Client: The site on this DUF721 domain-containing protein, from unclassified Acidobacteriota, mixes greasy strand surfaces with charges of both signs. How does an antibody Fv satisfy both?
Target: MERIDVTAPRAIVLALNRQPTTAGKVLFAWTLSAGAPLARAARASWHDGVLYLDPRTDTWRRELVRARPTLLGRLGGLLGPDAVRTIVITGTEDAR
Starting Fv: VH: QVQLVQSGAEVKKPGSSVKVSCKASGGNSKSAMRVISWVRQAPGQGLEWMGGIVTVFDRANYAQKFQGRVTITADESTSTAYMELSSLRSEDTAVYYCARLKSEAGLDVWGQGTTVTVSS VL: DIQMTQSPSSVSTSVGDRVTITCRASQDISNYLAWYQQKPGKAPKLLIYDAKKLQSGVPSRFSGSGSGTDFTLTISTLQPEDFATYYCQQLLDYPYTFGGGTKVDIK

The predicted pose of the binder on its target:
């Protein structure tokens, strides 16, 4: 399953929004929003409305930076606008 | 209400190293240390971003100009970030600031600055 | 690296004047831009974030505009305390580069 957030059923959205926002909920929604290849390309962590991404390579870092507005939109659709207010993407060592 | 307090001024000889500390206090000091940048300003010059750290992953990032000479670290247990600059030259004479990156958009809390003077 | 070209480098002006400072990015940075004010001997102070949003405690005479590559900071009616140096900074991608600064001086 590559990505399903564009076609995610309303039942998934409703189920996610029944519960308080947790790191597990956010990281699940992240996988749905990014799709499996992009989600595997970075470690993810969530704290206080911020999703932190640590990409494995500089190529994936550039892809995440480019995709950030789209990913924020998808996460907002799944979780509401306040669960992830921003995405912080780390740099990689090989970007020198 | 979060404050960043930096260590005091330093006078250094060329070739030596300096390590500046930046401690968060007040408010939620743990979250204040999640993303810290280091910015310097030479006398009469503009602001220069040196690097930063995302403490969640212990991942530091540096401007290429400082590659190999700067190390940025953090100690979450003490809510303190550090910047160490090695192989000092006279051109490194500057005020060094730490600053918190607000979750989206800007450096909203700044330390008071640490003056580092490099002279023979 | 994303280069930030700020203009003018200085401006001489009077209390009450409208002041416009521009910042151009070397690539599209969307709205990932901040504006800072700095007075001599002091740390910079955040004025504007996300290109257009006013930081808490900043007077409404300050405003930001633009997106993409071209950004503007405007002081609608300059006050005596606004004589300072102003910087833009991009926050899209590392390194988070600053513009060269604009010194706003009394005429």
């Amino acid at each position: 399953m590559e990505r399903i957030d564009v076609t995610a059923p309303r039942a998934i959205v409703l189920a996610l929004n029944r519960q308080p926002t947790t790191a597990g909920k956010v990281l699940f929604a992240w996988t749905l929003s990014a799709g499996a290849p992009l989600a595997r390309a970075a470690r993810a962590s969530w704290h206080d409305g911020v999703l932190y991404l640590d990409p494995r390579t500089d190529t994936w870092r550039r892809e995440l930076v480019r995709a950030r507005p789209t990913l924020l939109g998808r996460l907002g659709g799944l979780l509401g606008p306040d669960a992830v207010r921003t995405i912080v993407i780390t740099g990689t060592e090989d970007a020198r | 209400q979060v404050q960043l307090v930096q260590s005091g001024a330093e006078v250094k000889k060329p070739g030596s190293s300096v390590k500046v500390s930046c401690k968060a206090s007040g408010g939620n000091s743990k979250s204040a240390m999640r993303v810290i940048s280091w910015v310097r300003q030479a006398p009469g010059q503009g602001l220069e971003w040196m690097g930063g750290i995302v403490t969640v992953f212990d991942r530091a990032n540096y401007a290429q100009k400082f590659q190999g000479r700067v190390t940025i670290t953090a100690d979450e247990s003490t809510s303190t970030a550090y910047m160490e600059l090695s192989s000092l030259r006279s051109e490194d004479t500057a005020v060094y600031y730490c600053a918190r990156l607000k979750s989206e958009a800007g450096l909203d809390v700044w330390g008071q600055g640490t003056t580092v003077t490099v002279s023979s | 690296d994303i280069q930030m070209t700020q203009s003018p480098s200085s401006v001489s002006t009077s209390v009450g004047d409208r002041v416009t400072i521009t910042c151009r990015a070397s690539q599209d940075i969307s709205n990932y831009l901040a504006w800072y004010q700095q007075k001599p001997g002091k740390a910079p102070k955040l004025l504007i974030y996300d290109a257009k949003k006013l930081q808490s405690g900043v007077p409404s005479r300050f405003s930001g505009s633009g997106s993409g590559t071209d950004f503007t900071l405007t002081i609608s009616t300059l006050q005596p305390e606004d004589f300072a140096t102003y910087y833009c900074q991009q926050l899209l991608d590392y390194p988070y580069t600053f513009g060269g600064g604009t010194k706003v001086d009394i005429k």

Consultant: Its loops must cover nonpolar patches without stranding charges. All structures and binding effects here are computed, with no experimental test. Numbering is sequential along each chain; binder residues carry VH or VL, and the rest are the target's.

Client: Estimate whether VH V54R/VL D93Q improves, impairs or maintains binding.

Consultant: Likely impairs it severely, with no reliable pose. VH Val54 sits against Tyr52 and Thr90, while VL Asp93 pairs with Arg61. Crowding the former patch or losing the salt bridge could be responsible.

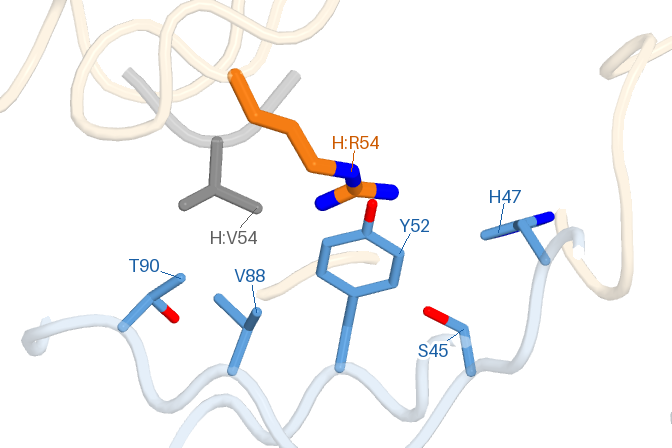
VH V54R near Tyr52 and Thr90, with the old side chain gray, the new orange and target residues blue. These views use one predicted model apiece and draw its polar contacts as dashes; some don't hold up in repeat predictions, and the text doesn't count them.

Client: Is the interaction likely to be reinforced by VH R34H/S103L?

Consultant: No, likely badly undermined; placement becomes uncertain. VH Arg34 lies against His47 and Tyr52 and bridges to Asp48, which shorter, mostly neutral histidine would struggle to do. VH Ser103, whose backbone bonds to Thr86, changes too, so blame is unresolved.

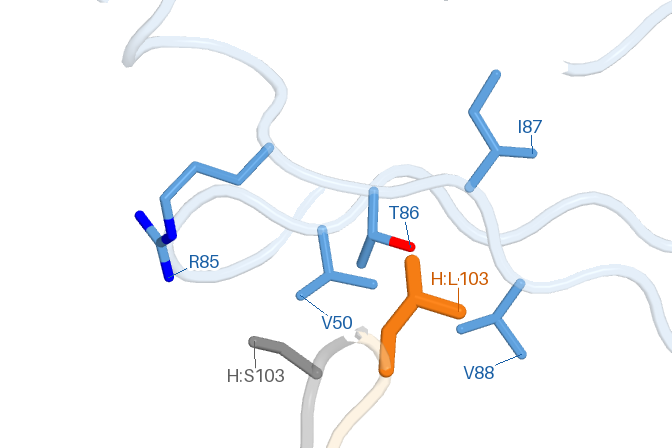
VH S103L near Val50, Thr86 and Val88, overlaid on the earlier pose.

Client: Does VH R59Y improve or worsen binding?

Consultant: It is predicted to worsen it greatly, leaving no dependable pose. VH Arg59, in CDR-H2, contacts Thr90 and pairs with Asp54. That pairing, which tyrosine cannot supply, probably outweighs repulsion from nearby Arg43.

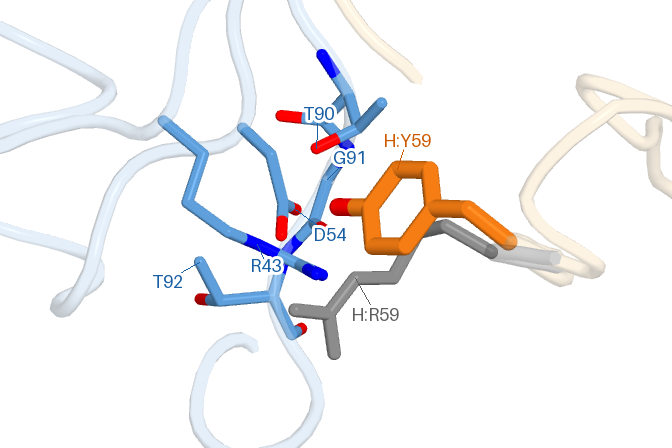
VH R59Y near Arg43, Asp54 and Thr90, overlaid on the earlier pose.

Client: Does VL D93Y improve binding?

Consultant: No, predicted binding is far worse, and docking is uncertain. A bulky neutral ring replaces the CDR-L3 carboxylate facing Arg61, suggesting that this helix wants an acidic partner.

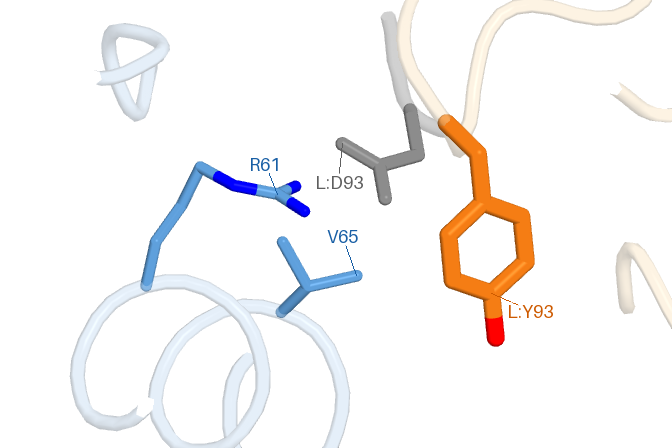
VL D93Y near Arg61 and Val65, overlaid on the earlier pose.

Client: What is your estimate for VH R34S/VL L91Q?

Consultant: Likely a severe impairment, without a trustworthy pose. Serine cannot replace the VH Arg34 bridge to Asp48. VL Leu91 only grazes Arg68, so I suspect the lost arginine, though it isn't isolated.

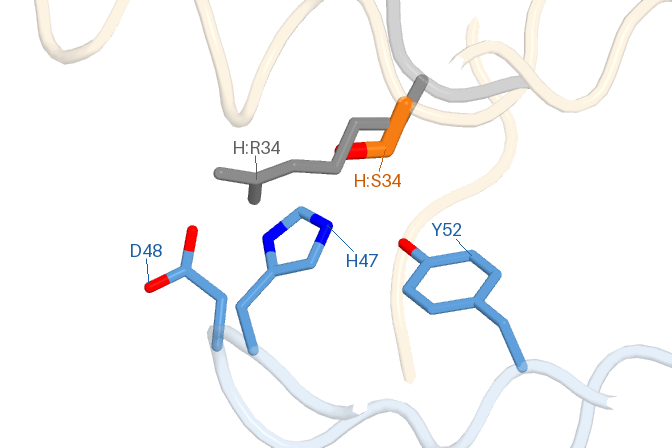
VH R34S near His47, Asp48 and Tyr52.

Client: Is VH R34L/VL D93Q likely to reinforce the interaction?

Consultant: No, it likely undermines it heavily, and no convincing pose emerges. Leucine keeps some nonpolar bulk and glutamine some polarity, but the charges facing Asp48 and Arg61 both disappear.

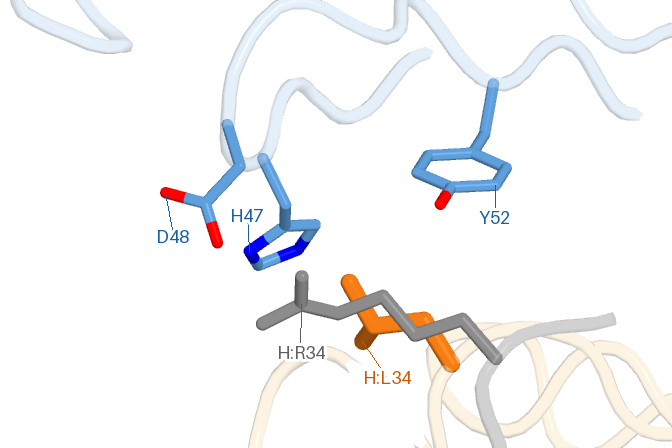
VH R34L near His47, Asp48 and Tyr52.

Client: Can you tell me whether VH S31R/VL L92Y helps or hurts?

Consultant: It is predicted to help, and becomes the working design. VH Arg31 only brushes Asp48, as serine did. VL Tyr92 keeps leucine's packing on Val65 and backbone bond to Arg68, while VH Ser103 loses its bond to Thr86. These contacts don't explain the gain.

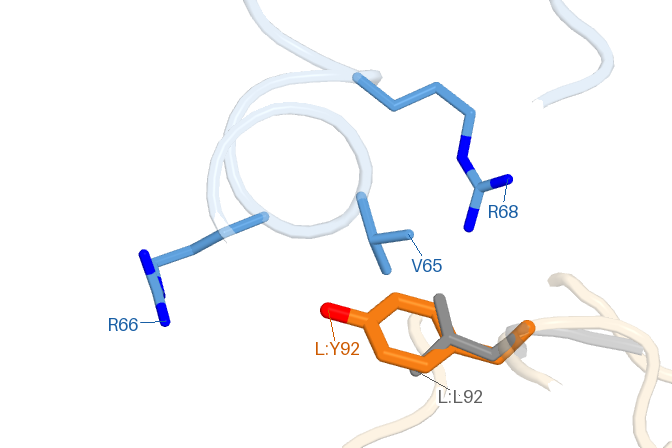
VL L92Y near Val65, Arg66 and Arg68.

Client: Does VH V35I/VL S30N improve on that?

Consultant: Yes, in the predictions, and both mutations carry forward. VH Val35 scarcely reaches Tyr52 and Val88; isoleucine, one carbon larger, nestles against both. VL residue 30 remains marginal at Pro69, so better nonpolar filling is the plausible, unproven cause.

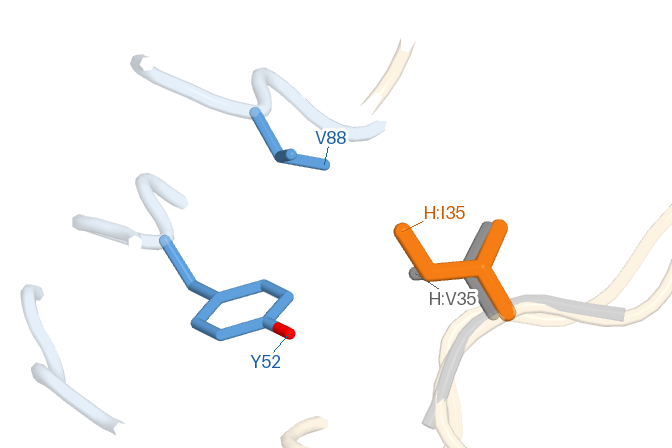
VH V35I near Tyr52 and Val88.

Client: Estimate the effect of VL Y92L/Y94T.

Consultant: Likely a severe impairment, with no reliable placement. Leucine already served at VL position 92, beside Val65 and Arg68, in the starting design. Suspicion therefore falls on losing the VL Tyr94 ring that covers Thr90 and Gly91.

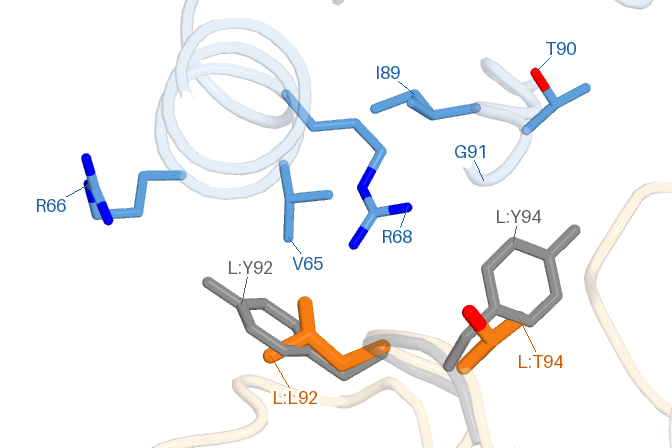
VL Y92L/Y94T near Val65, Arg68, Thr90 and Gly91, overlaid on the earlier pose.

Client: Is the interaction likely to be reinforced by VH R31Y/I35F?

Consultant: No, likely greatly weakened, with the pose in doubt. In the working design VH Arg31 now bridges to Asp48. Tyrosine forfeits that, and phenylalanine may crowd Tyr52 and Val88.

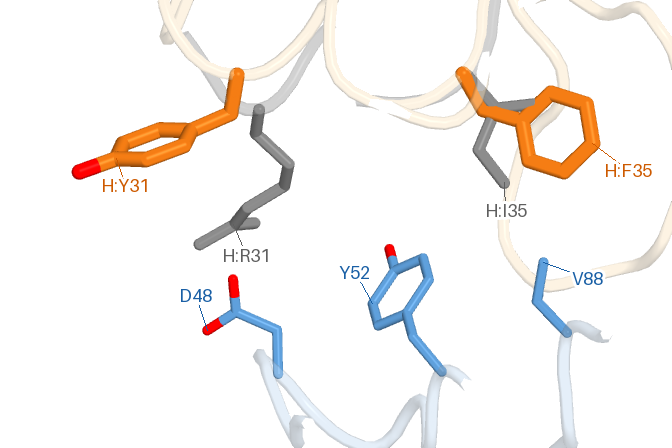
VH R31Y/I35F near Asp48, Tyr52 and Val88, overlaid on the earlier pose.

Client: Does VH S103P improve or worsen binding?

Consultant: The prediction is that it improves it, so proline joins the working design. Serine skims Val50 and Thr86; proline rests on Val50 and Val88, and VH Glu104 gains contact with Arg85 and Thr86. The compact ring may both fill space and stiffen CDR-H3. The gain comes despite VH Arg59 losing a bridge to Glu93 and nearing Arg96.

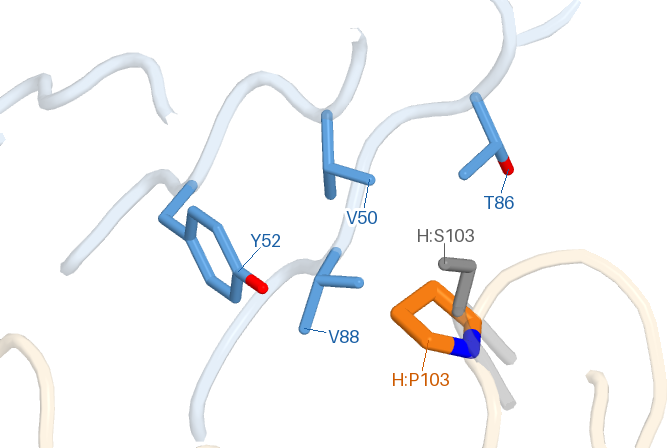
VH S103P near Val50, Thr86 and Val88.

Client: Does VH P103I improve binding?

Consultant: No, predicted binding is much worse. Isoleucine meets Thr86 instead of the valines, the pose shifts, and VH Arg31 and VH Glu104 lose Asp48 and Arg85 respectively. Shape apparently matters more here than greasiness.

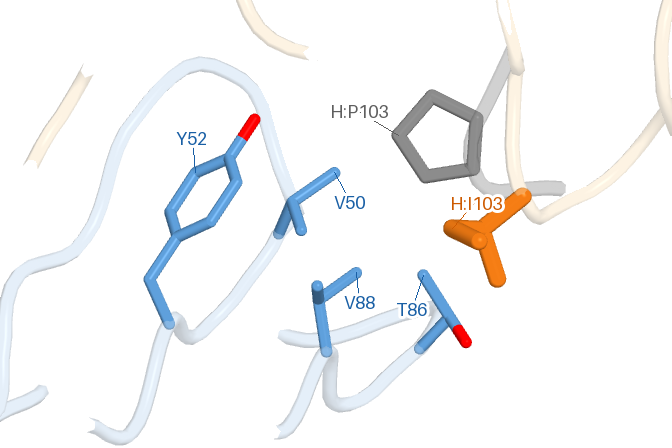
VH P103I near Val50, Thr86 and Val88.

Client: How do you estimate VH I35R/A60E affects binding?

Consultant: It likely impairs it greatly. The pose moves, neither new residue holds a steady contact, and packing on Gly91, Val88 and Arg85 is lost elsewhere. Arginine plausibly suits the Tyr52 and Val88 patch poorly, while glutamate, replacing an alanine that grazes Glu93, may be repelled.

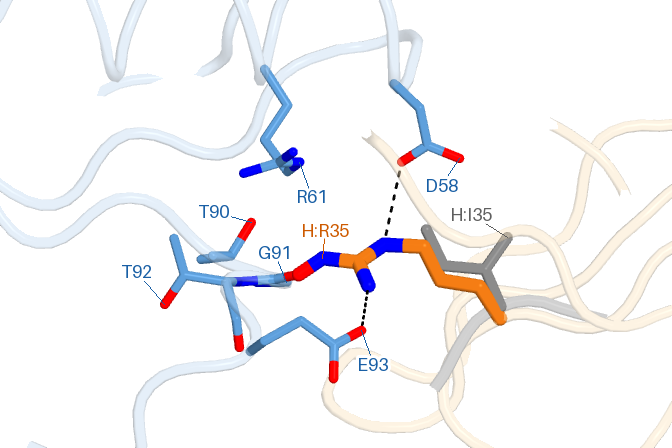
VH I35R, with the old binder overlaid on the new pose and Arg61, Thr90 and Glu93 drawn.

Client: Would VH V56S/VL Y32F reinforce the interaction?

Consultant: No, it likely undermines it. Serine retains only glancing contact where valine presses on His47 and Tyr52. Phenylalanine still lies against Arg68 but loses tyrosine's hydrogen bond. Either loss could matter.

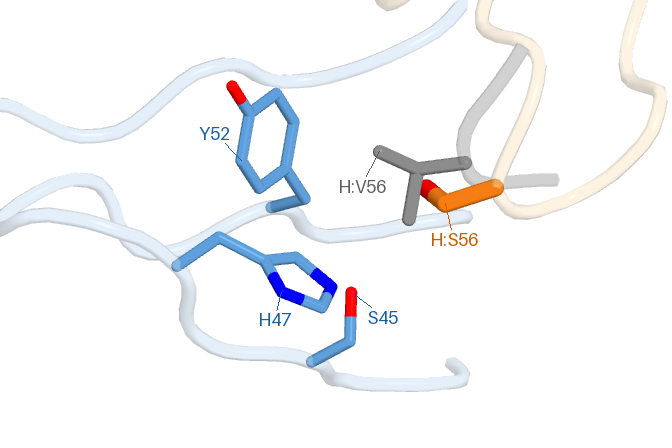
VH V56S near Ser45, His47 and Tyr52.

Client: Can you tell me whether VH I35Y improves or worsens binding?

Consultant: It worsens it sharply in the models. Tyrosine keeps Val88 but loses Tyr52, and VH Glu104 comes off Arg85. The space seems sized for an aliphatic side chain rather than a ring.

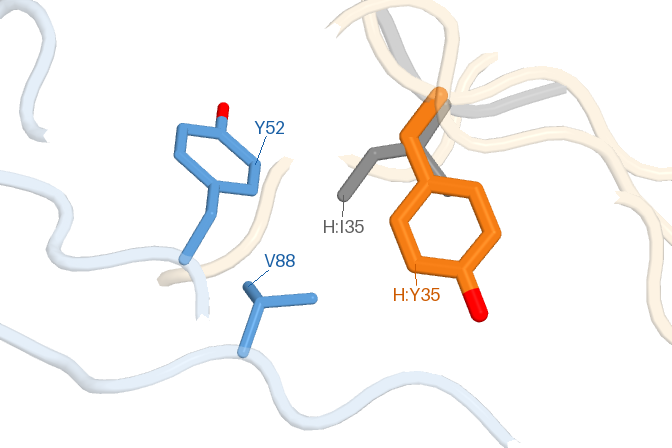
VH I35Y near Tyr52 and Val88.

Client: Does VH V54T improve binding?

Consultant: No, it is predicted to be roughly neutral, so valine stays. Similarly shaped threonine preserves packing on Tyr52 and Thr90, although VH Glu104 slips off Arg85 and Thr86. A hydroxyl seems tolerable here.

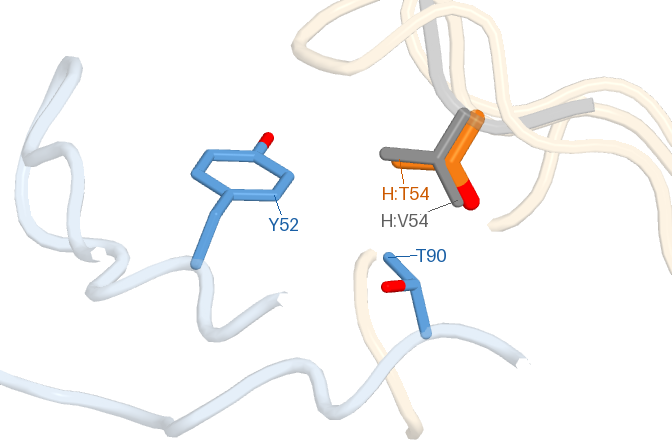
VH V54T near Tyr52 and Thr90.

Client: Estimate what VH R59H/A60R does.

Consultant: It likely impairs binding. Histidine escapes Arg43 and Arg96 and bonds to the Gly91 and Glu93 backbone, but gives up Asp54. VH Arg60, like alanine, hardly reaches Glu93, and VH Asn61 loses its hold on Gly91. The new bonds apparently don't compensate.

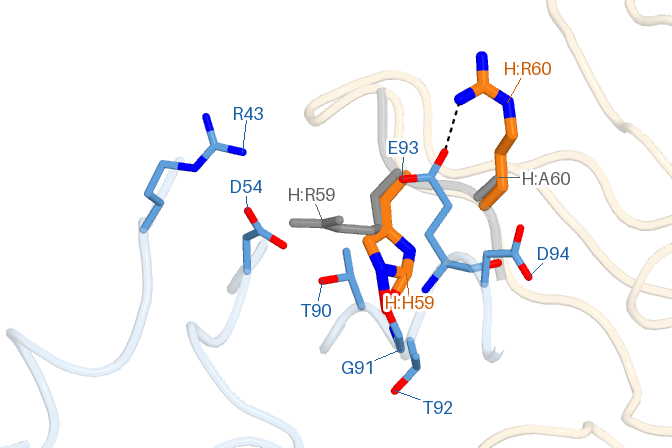
VH R59H/A60R near Asp54, Gly91 and Glu93.

Client: Is the interaction likely to be reinforced by VH V56E/R59K?

Consultant: No, likely undermined. Glutamate hydrogen-bonds to Ser45 and His47 but abandons valine's packing on His47 and Tyr52. Lysine keeps the Asp54 bridge and bonds to the Gly91 backbone, yet leaves Thr90. Lost packing may outweigh the polar gains.

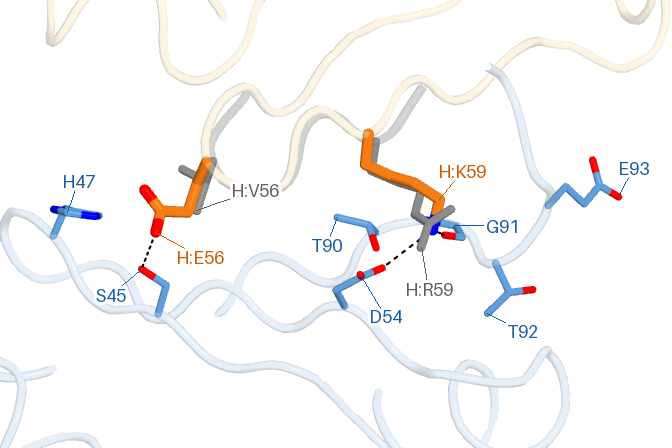
VH V56E/R59K near Ser45, His47, Asp54 and Thr90.

Client: Which candidate is best overall?

Consultant: The one carrying VH S31R/V35I/S103P and VL S30N/L92Y. Its predicted binding is far better than the starting design's, with a confidently modelled interface.
Final Fv: VH: QVQLVQSGAEVKKPGSSVKVSCKASGGNSKRAMRIISWVRQAPGQGLEWMGGIVTVFDRANYAQKFQGRVTITADESTSTAYMELSSLRSEDTAVYYCARLKPEAGLDVWGQGTTVTVSS VL: DIQMTQSPSSVSTSVGDRVTITCRASQDINNYLAWYQQKPGKAPKLLIYDAKKLQSGVPSRFSGSGSGTDFTLTISTLQPEDFATYYCQQLYDYPYTFGGGTKVDIK

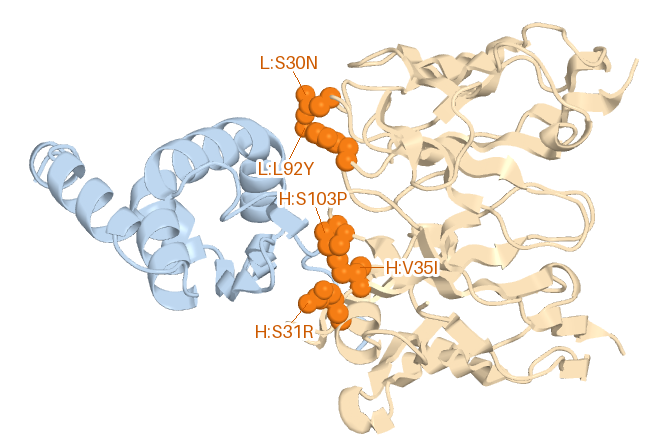
The final complex, with the target pale blue, the binder pale orange and mutated side chains as orange spheres.

Client: What does this target want from a binder?

Consultant: The predictions favor snug nonpolar packing on the strands: VH Ile35 on Tyr52 and Val88, VH Pro103 on Val50 and Val88, valine or threonine at VH 54, and VH Val56 on His47 and Tyr52. VH Phe57, never varied, spreads across Arg43 to Ser45 and Tyr52 to Asp54.

Around that, they favor matched charges: VH Arg31 and VH Arg34 for Asp48, VH Arg59 for Asp54, VH Glu104 for Arg85, and VL Asp93 for Arg61. VL Tyr32 and VL Tyr92 hold the helix at Arg68, while VL Tyr94 and VH Asn61 cover Gly91.

They disfavor removing those charges, putting rings or arginine at VH 35, swapping the proline for isoleucine, and trading packing for hydrogen bonds. The clearest evidence comes from the single mutations at VH 35, VH 59, VH 103 and VL 93; lessons from paired mutations remain tentative.